User: A tryptophan on a strand of the ribosomal silencing factor RsfS, from Egibacter rhizosphaerae, marks the site this nanobody is modelled against.

The target is: MPARRVLDEAAAAAAAKQGQDLRALDLAELLGLTDYFLLLSATSERQLSTILDEVERRVREIGRRPDRREGTADSGWVVIDYGDVVVHAFLEEQRGFYALERLWADAPDVPLAVSASAR

The starting nanobody is: QVQLVETGGGLVQPGGSLRLSCTASGFTYTINMMTWYRQAPGKQRELVAVILSVGDITNYTDSVRGRFTISRDNTKNMVYLQMNSLKPEDTAVYYCNVNGDDSWGQGTQVTVSS

Co-folded model of the target and the binder:
């Protein structure tokens, strides 16, 4: 299954559950094995859990399971690692979101079919 | 309590090497990211290097790329910064951080002078 397909399904899943600040970074030239980061945020632990469950459900429907999942919704930062795609999901105001963006500022954005936050 | 302890700083000549260590303890959350920052006198604190727990993915600010190497030991909650080919502009207090948290240690002074 192509990494782009996994990325697009994860982003669509997050958007369907009102995920905010959706942003995808192209890491293929910077990292040899990981092609994409998907960053997103949620306004509550419950929404974060709902987003993550939907991401895993839809990505499983295209035949992919995570290599690992780290963190918990109550910690404010959860990682779903598919190998070629890494999903970083944050509670709103988790400062790690901005540190990731700054440290990979030179990575190209990947256009997503779903719109970013409307707010 | 959350504690960060940086060690390994010192005085070196240009071209020299140092290895910094940081021990992190007292965190109640999963550590997904460890970073090194530095702050020179009169300057803003700047990001130097990052290592993510997933896949040991790393990145560096341009001024240190190829000279510095970040690594970690998850079994001990330790992060390291190997600094080679040191330059005077690397002179700063170096700090580690976890997950972008507000907690900071005292840092370790690195001085590179000709």
């Amino acid at each position: 299954m192509p990494a782009r397909r996994v990325l697009d399904e994860a982003a669509a899943a997050a958007a369907a559950k009102q995920g905010q600040d959706l942003r995808a970074l192209d890491l293929a030239e910077l990292l040899g094995l990981t092609d994409y980061f998907l960053l997103l945020s949620a306004t509550s632990e419950r929404q974060l859990s709902t987003i993550l469950d939907e991401v895993e459900r839809r990505v499983r429907e295209i035949g992919r399971r995570p290599d690992r999942r780290e963190g918990t919704a109550d910690s404010g930062w959860v990682v779903i690692d598919y190998g070629d795609v890494v999903v970083h999901a944050f509670l709103e105001e988790q400062r790690g979101f901005y540190a990731l963006e700054r440290l990979w500022a030179d990575a190209p954005d990947v256009p997503l079919a779903v719109s970013a936050s409307a707010r | 309590q959350v504690q960060l302890v940086e060690t390994g700083g010192g005085l070196v000549q240009p071209g020299g090497s140092l290895r910094l260590s940081c021990t992190a303890s007292g965190f109640t959350y999963t550590i997904n990211m460890m970073t090194w920052y530095r702050q020179a006198p009169g300057k803003q604190r700047e990001l130097v290097a990052v290592i993510l727990s997933v896949g040991d993915i790393t990145n560096y600010t341009d001024s240190v790329r190829g000279r510095f190497t970040i690594s970690r030991d998850n079994t001990k909650n330790m992060v390291y910064l190997q600094m080679n080919s040191l330059k005077p502009e690397d002179t700063a207090v170096y700090y580690c951080n976890v997950n972008g948290d507000d907690s900071w240690g005292q840092g370790t002074q690195v001085t590179v002078s000709s």

How do they meet?

Advisor: That tryptophan, target W77, touches the binder's CDR1 and CDR3 loops, while CDR2 covers target F37, L100, L103 and W104. Numbering is sequential along each chain and follows no antibody scheme. All structures and outcomes here are computed predictions about the interface, not measurements.

User: Binder V50 rests on target L103 and W104, and binder T58 grazes target L31 and W104. Does V to W at position 50, with T to F at position 58, reduce predicted binding?

Advisor: Yes, it reduces it greatly, and no reliable pose emerges. Two added aromatic side chains may crowd CDR2, though their effects can't be separated. The starting design remains the current lead.

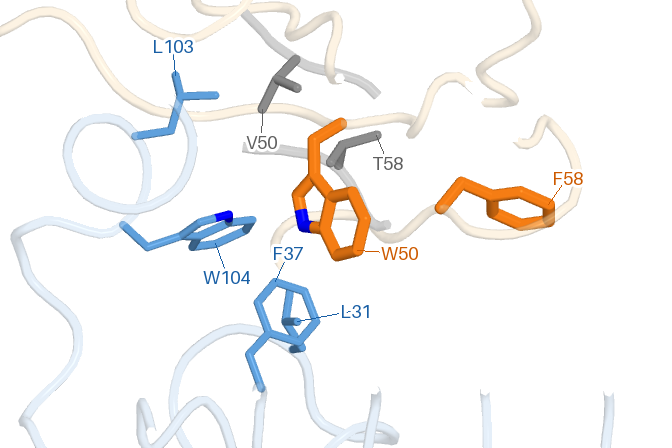
V to W at position 50 and T to F at position 58 near target L103 and W104, with old side chains gray, new ones orange and target residues blue. The close-ups each come from a single predicted structure, whose polar contacts are dashed; the discussion ignores those that don't recur across predictions.

User: Binder N32 lies against target W77 and hydrogen-bonds to its backbone. Does the variant with N to W at position 32 bind less well in the prediction?

Advisor: Yes, far less well, with no dependable placement. Tryptophan probably brings too much bulk beside the target's own ring.

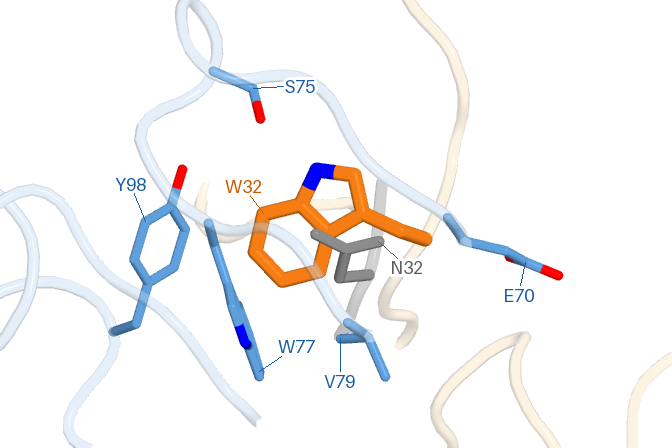
N to W at position 32, near target E70, W77 and V79.

User: Binder N99, in CDR3, also touches target W77. True or false: N to L at position 99 makes a weaker predicted binder.

Advisor: True, much weaker, and its placement is uncertain. Leucine is similar in size, so the loss of the polar amide may be what matters.

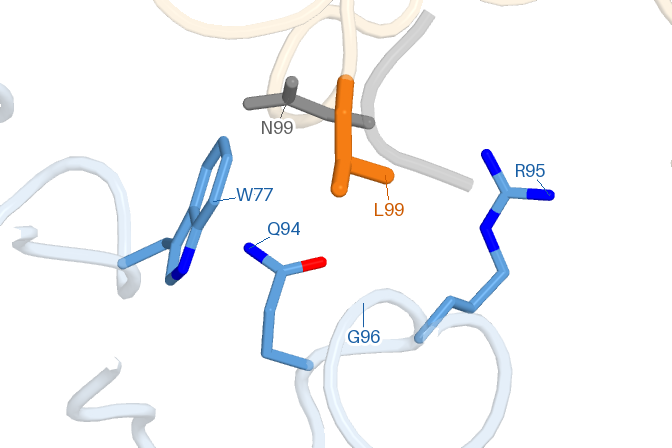
N to L at position 99, near target W77, Q94 and R95.

User: Compared with the current lead, does N to A at position 32, removing the amide that bonds to target W77, improve predicted binding?

Advisor: No, it declines sharply, without a convincing pose. Alanine probably gives up both the hydrogen bond and the packing while offering nothing in return.

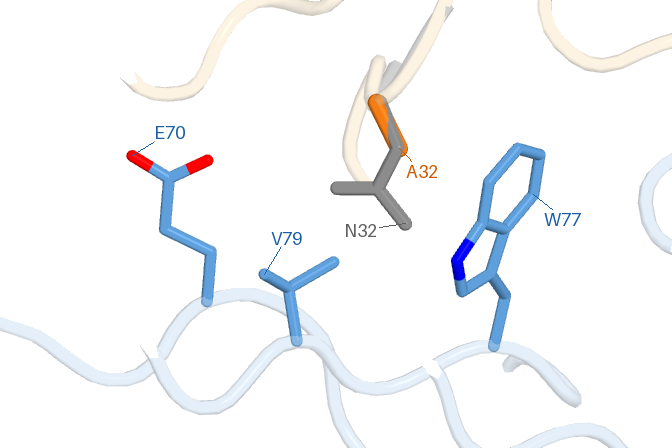
N to A at position 32, laid onto the earlier design's pose near target E70, W77 and V79.

User: Binder T30, in CDR1, sits against target G71. True or false: T to E at position 30 would cost some predicted binding.

Advisor: True, some is lost, and the complex can't be placed with confidence. The new negative charge may be unwelcome near target E70.

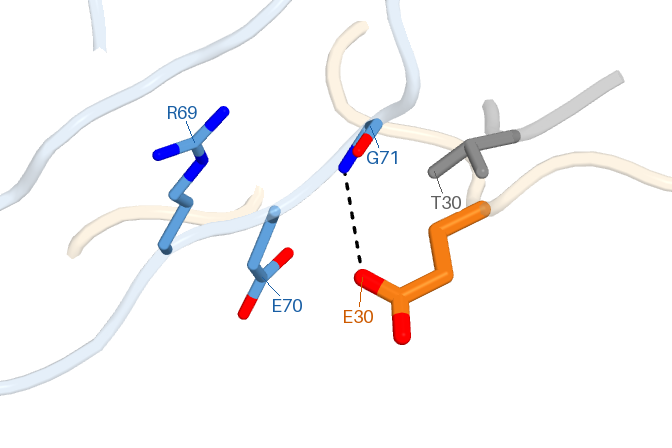
T to E at position 30, near target R69, E70 and G71.

User: In CDR2, S53 hydrogen-bonds to target E70, while binder N59 bonds to the backbone of target L103 and touches W104. Would S to E at position 53, with N to S at position 59, outcompete the current lead?

Advisor: No, it is predicted to lose by a wide margin. With no trustworthy pose, the causes are guesses: glutamate could repel target E70, and serine could be too short to reach the backbone.

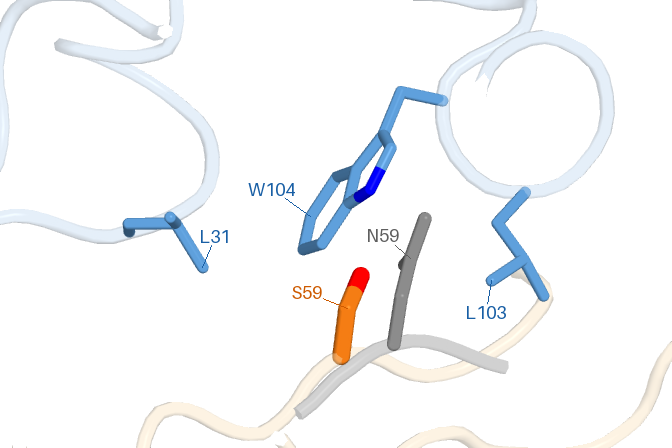
N to S at position 59, near target L31, L103 and W104.

User: Binder M33 contacts target W77 and A99, and binder L52 nestles among target F37, L100 and W104. Does M to L at position 33, with L to F at position 52, reduce predicted binding?

Advisor: Yes, severely, leaving no clear binding mode. Both changes keep the side chains hydrophobic, which suggests that shape matters at one or both positions.

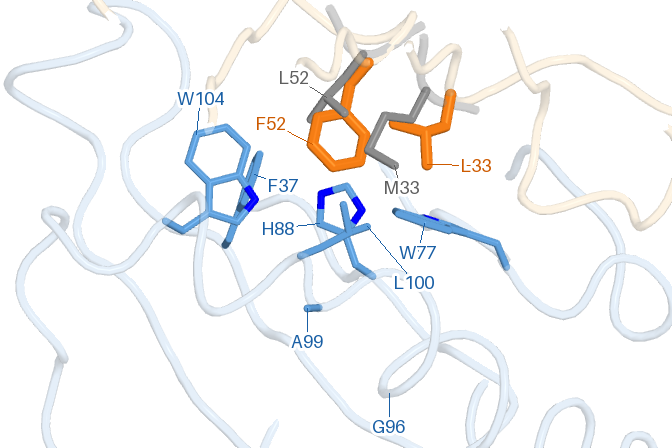
M to L at position 33 and L to F at position 52, near target F37, W77 and W104.

User: Back at the asparagine beside target W77, is the variant with N to Y at position 32 expected to bind less well?

Advisor: Yes, far less well, and its pose is unresolved. Like tryptophan, tyrosine may be too large and rigid here.

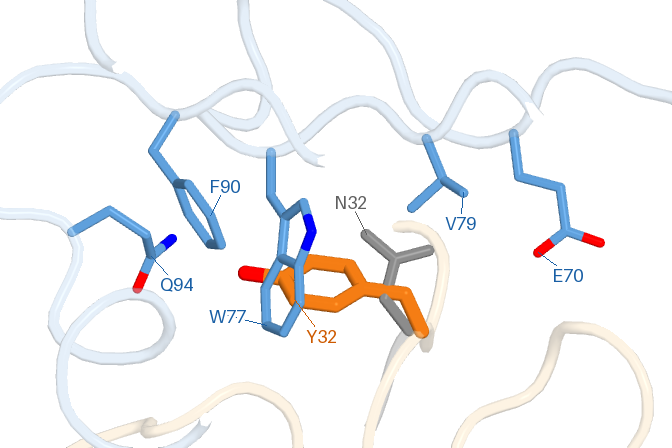
N to Y at position 32, laid onto the earlier design's pose near target E70, W77 and V79.

User: Binder G55, in CDR2, only brushes target R68. True or false: G to E at position 55 makes a weaker predicted binder.

Advisor: False, it is predicted to be stronger, and this variant becomes the current lead. Binder E55 leans on target D81, close to the like charges of both D81 and D67. Added packing or the nearby positive target R68 may compensate, but the contacts don't clearly explain the gain.

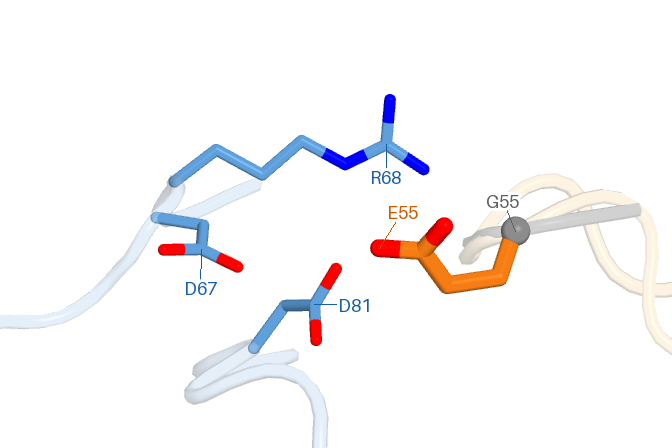
G to E at position 55, near target D67, R68 and D81.

User: Binder T30 touches target G71, and binder V54 fits against target V79, D81 and V86. Does T to H at position 30, with V to K at position 54, improve predicted binding?

Advisor: No, it falls steeply, with no credible pose. A long, charged lysine may suit valine's partly hydrophobic niche poorly, though the histidine could also contribute.

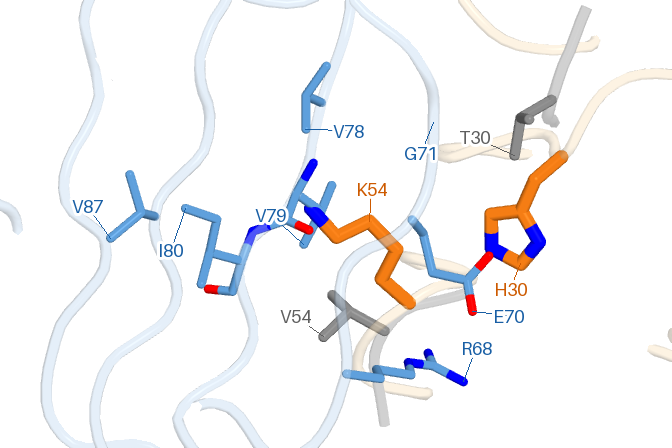
T to H at position 30 and V to K at position 54, laid onto the earlier design's pose near target R68, G71 and V79.

User: Binder N59 bonds to the backbone of target L103 and touches W104. True or false: N to H at position 59 would cost some predicted binding.

Advisor: False; it is roughly retained, and the current lead stays. Histidine keeps the hydrogen bond and rests on target L103 instead, while binder V50 loses contact with target W104. Preserving that bond may be enough.

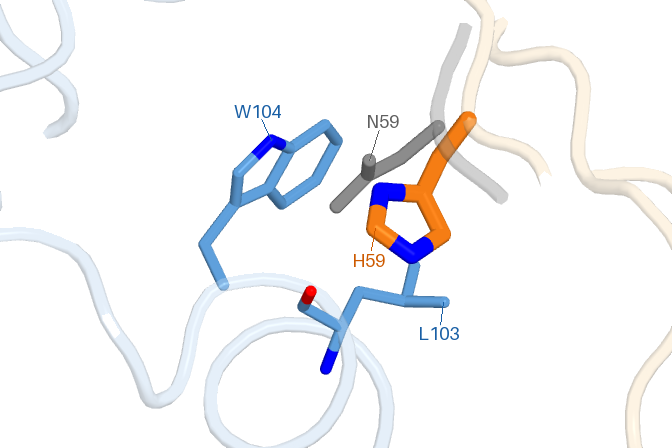
N to H at position 59, near target L103 and W104.

User: Binder N32 still bonds to target W77, and binder G100, in CDR3, hardly reaches target R95. Would N to L at position 32, with G to K at position 100, outcompete the current lead?

Advisor: Yes, plausibly it would: predicted binding is far better, and both changes join E55 in the current lead. The pose shifts. Binder L32 lies against target E70, W77 and V79, while binder K100 contacts target F97 and Y98 and hydrogen-bonds to their backbones. Binder T58 gains a backbone hydrogen bond to target W104, and binder T30 leaves target G71. Leucine may fill space that alanine leaves empty and aromatic rings overfill, and lysine may anchor CDR3, but neither can be credited alone.

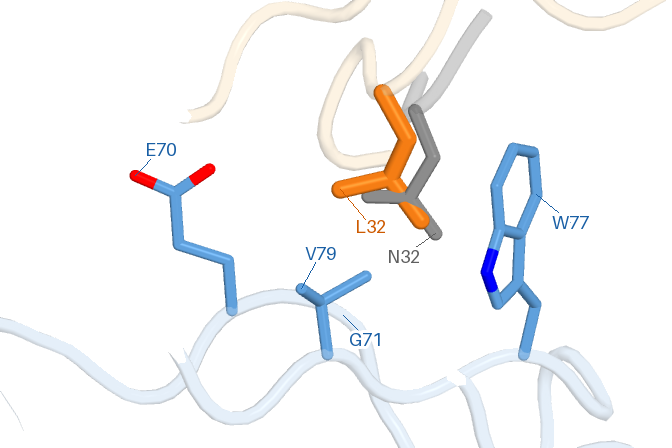
N to L at position 32, near target E70, W77 and V79.

User: Binder N59 now bonds to target D106 as well as the L103 backbone, and still touches W104. Does N to H at position 59 reduce predicted binding in this setting?

Advisor: No, it holds about level, and the change isn't carried forward. Histidine touches target L103 and W104 and keeps the backbone bond, but not the bond to D106, which therefore seems dispensable.

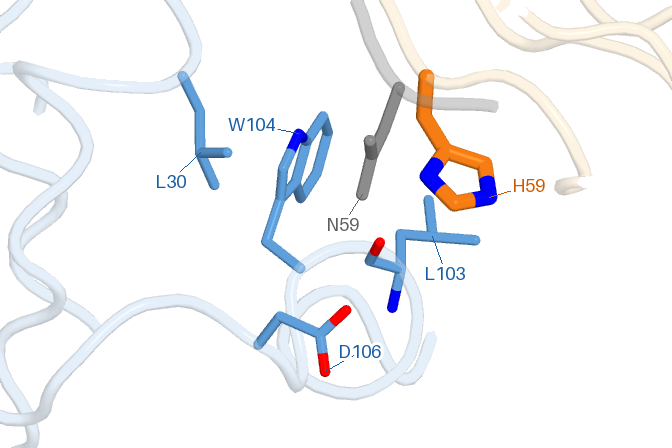
N to H at position 59, near target L103, W104 and D106.

User: Binder V50 touches target W104, and binder N99 makes a backbone hydrogen bond to target Y98. Is the variant with V to T at position 50 and N to S at position 99 expected to bind less well?

Advisor: Yes, far less well. Binder T50 meets target L103 instead, and binder S99 touches target Y98 without the bond. Binder T58 also loses its bond to target W104. Either change could be loosening the fit.

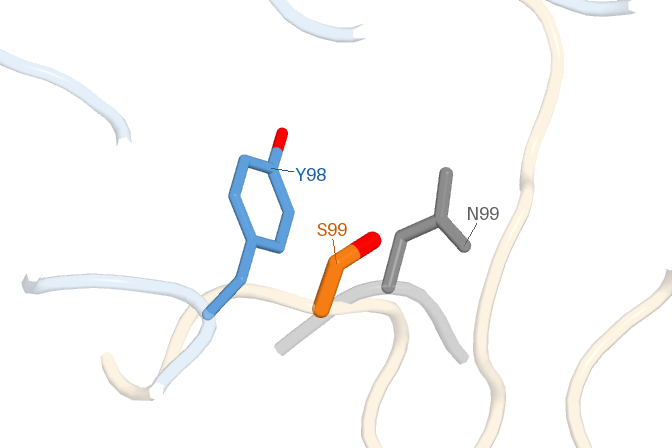
N to S at position 99, near target Y98.

User: True or false: V to S at position 50 alone, replacing that valine against target W104, makes a weaker predicted binder.

Advisor: True, much weaker. Serine only skims target L103. The bond from binder T58 to target W104 disappears, as do the links from binder N59 and R65 to target D106. A compact hydrophobic side chain here probably seats the surrounding interface, which also fits the losses in the threonine and tryptophan variants.

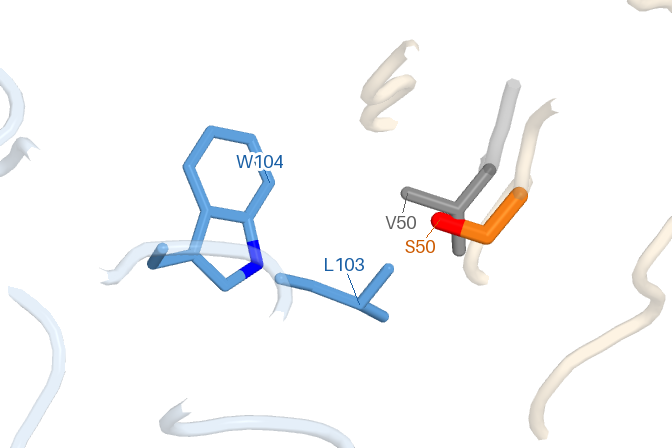
V to S at position 50, near target L103 and W104.

User: Binder S53 hydrogen-bonds to target E70. Compared with the current lead, does S to T at position 53 improve predicted binding?

Advisor: Yes, it improves, and the change is kept. Threonine makes no lasting target contact itself, but binder M33, L52 and V54 gain contacts with target L103, L100 and E70, respectively. Binder L32 loses touch with target E70, and binder K100 loses its bond to target Y98. The benefit may be indirect, with the branched side chain shaping CDR2.

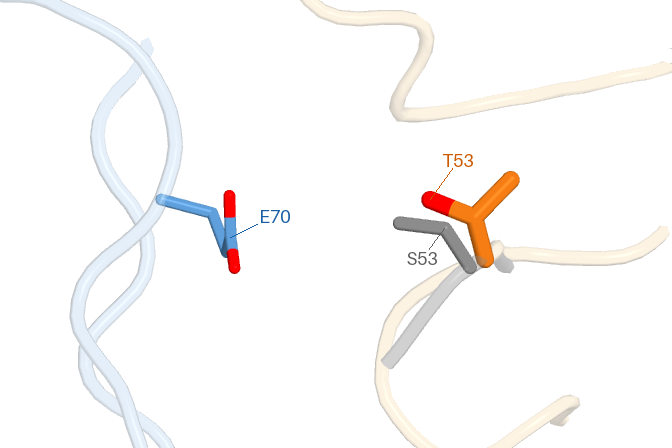
S to T at position 53, near target E70.

User: Which design comes out best overall?

Advisor: The one carrying L32, T53, E55 and K100, which has a confidently modelled interface and is predicted to bind far better than the start.

Its sequence is: QVQLVETGGGLVQPGGSLRLSCTASGFTYTILMMTWYRQAPGKQRELVAVILTVEDITNYTDSVRGRFTISRDNTKNMVYLQMNSLKPEDTAVYYCNVNKDDSWGQGTQVTVSS

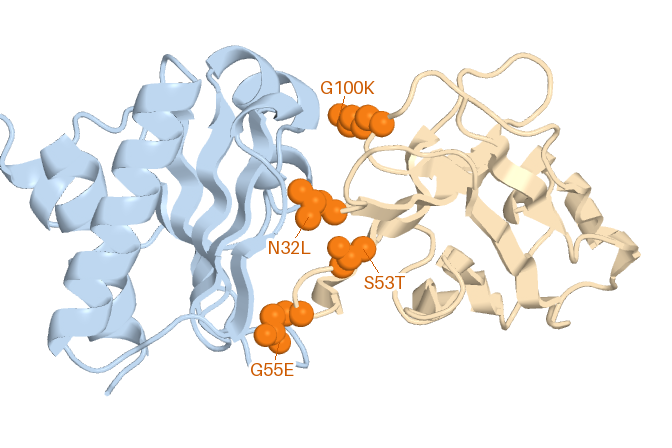
The whole final complex, with the target pale blue, the binder pale orange and side chains that differ from the start as orange spheres.

User: What does this target want from a binder?

Advisor: The predictions favor hydrophobic, non-aromatic side chains around its two tryptophans: binder L32 and M33 on target W77, and binder V50, L52 and I57 on target W104, with binder V54 against target V79.

Hydrogen bonds involving backbone flank this core, from binder T58, N59, N99 and K100 to target W104, L103, Y98 and F97, respectively. On the binder, position 59 accepts asparagine or histidine, position 99 fares best as asparagine, and lysine at 100 is supported only together with leucine at 32. Threonine is favored at 53 and glutamate at 55, which forms a salt bridge with target R68 in the final model.

The predictions argue against alanine or large aromatics at binder position 32, serine at 50, leucine at 99 and glutamate at 30. Extra bulk at 50, 52 or 58 and charge at 53 or 54 also look risky, though that evidence comes only from paired changes.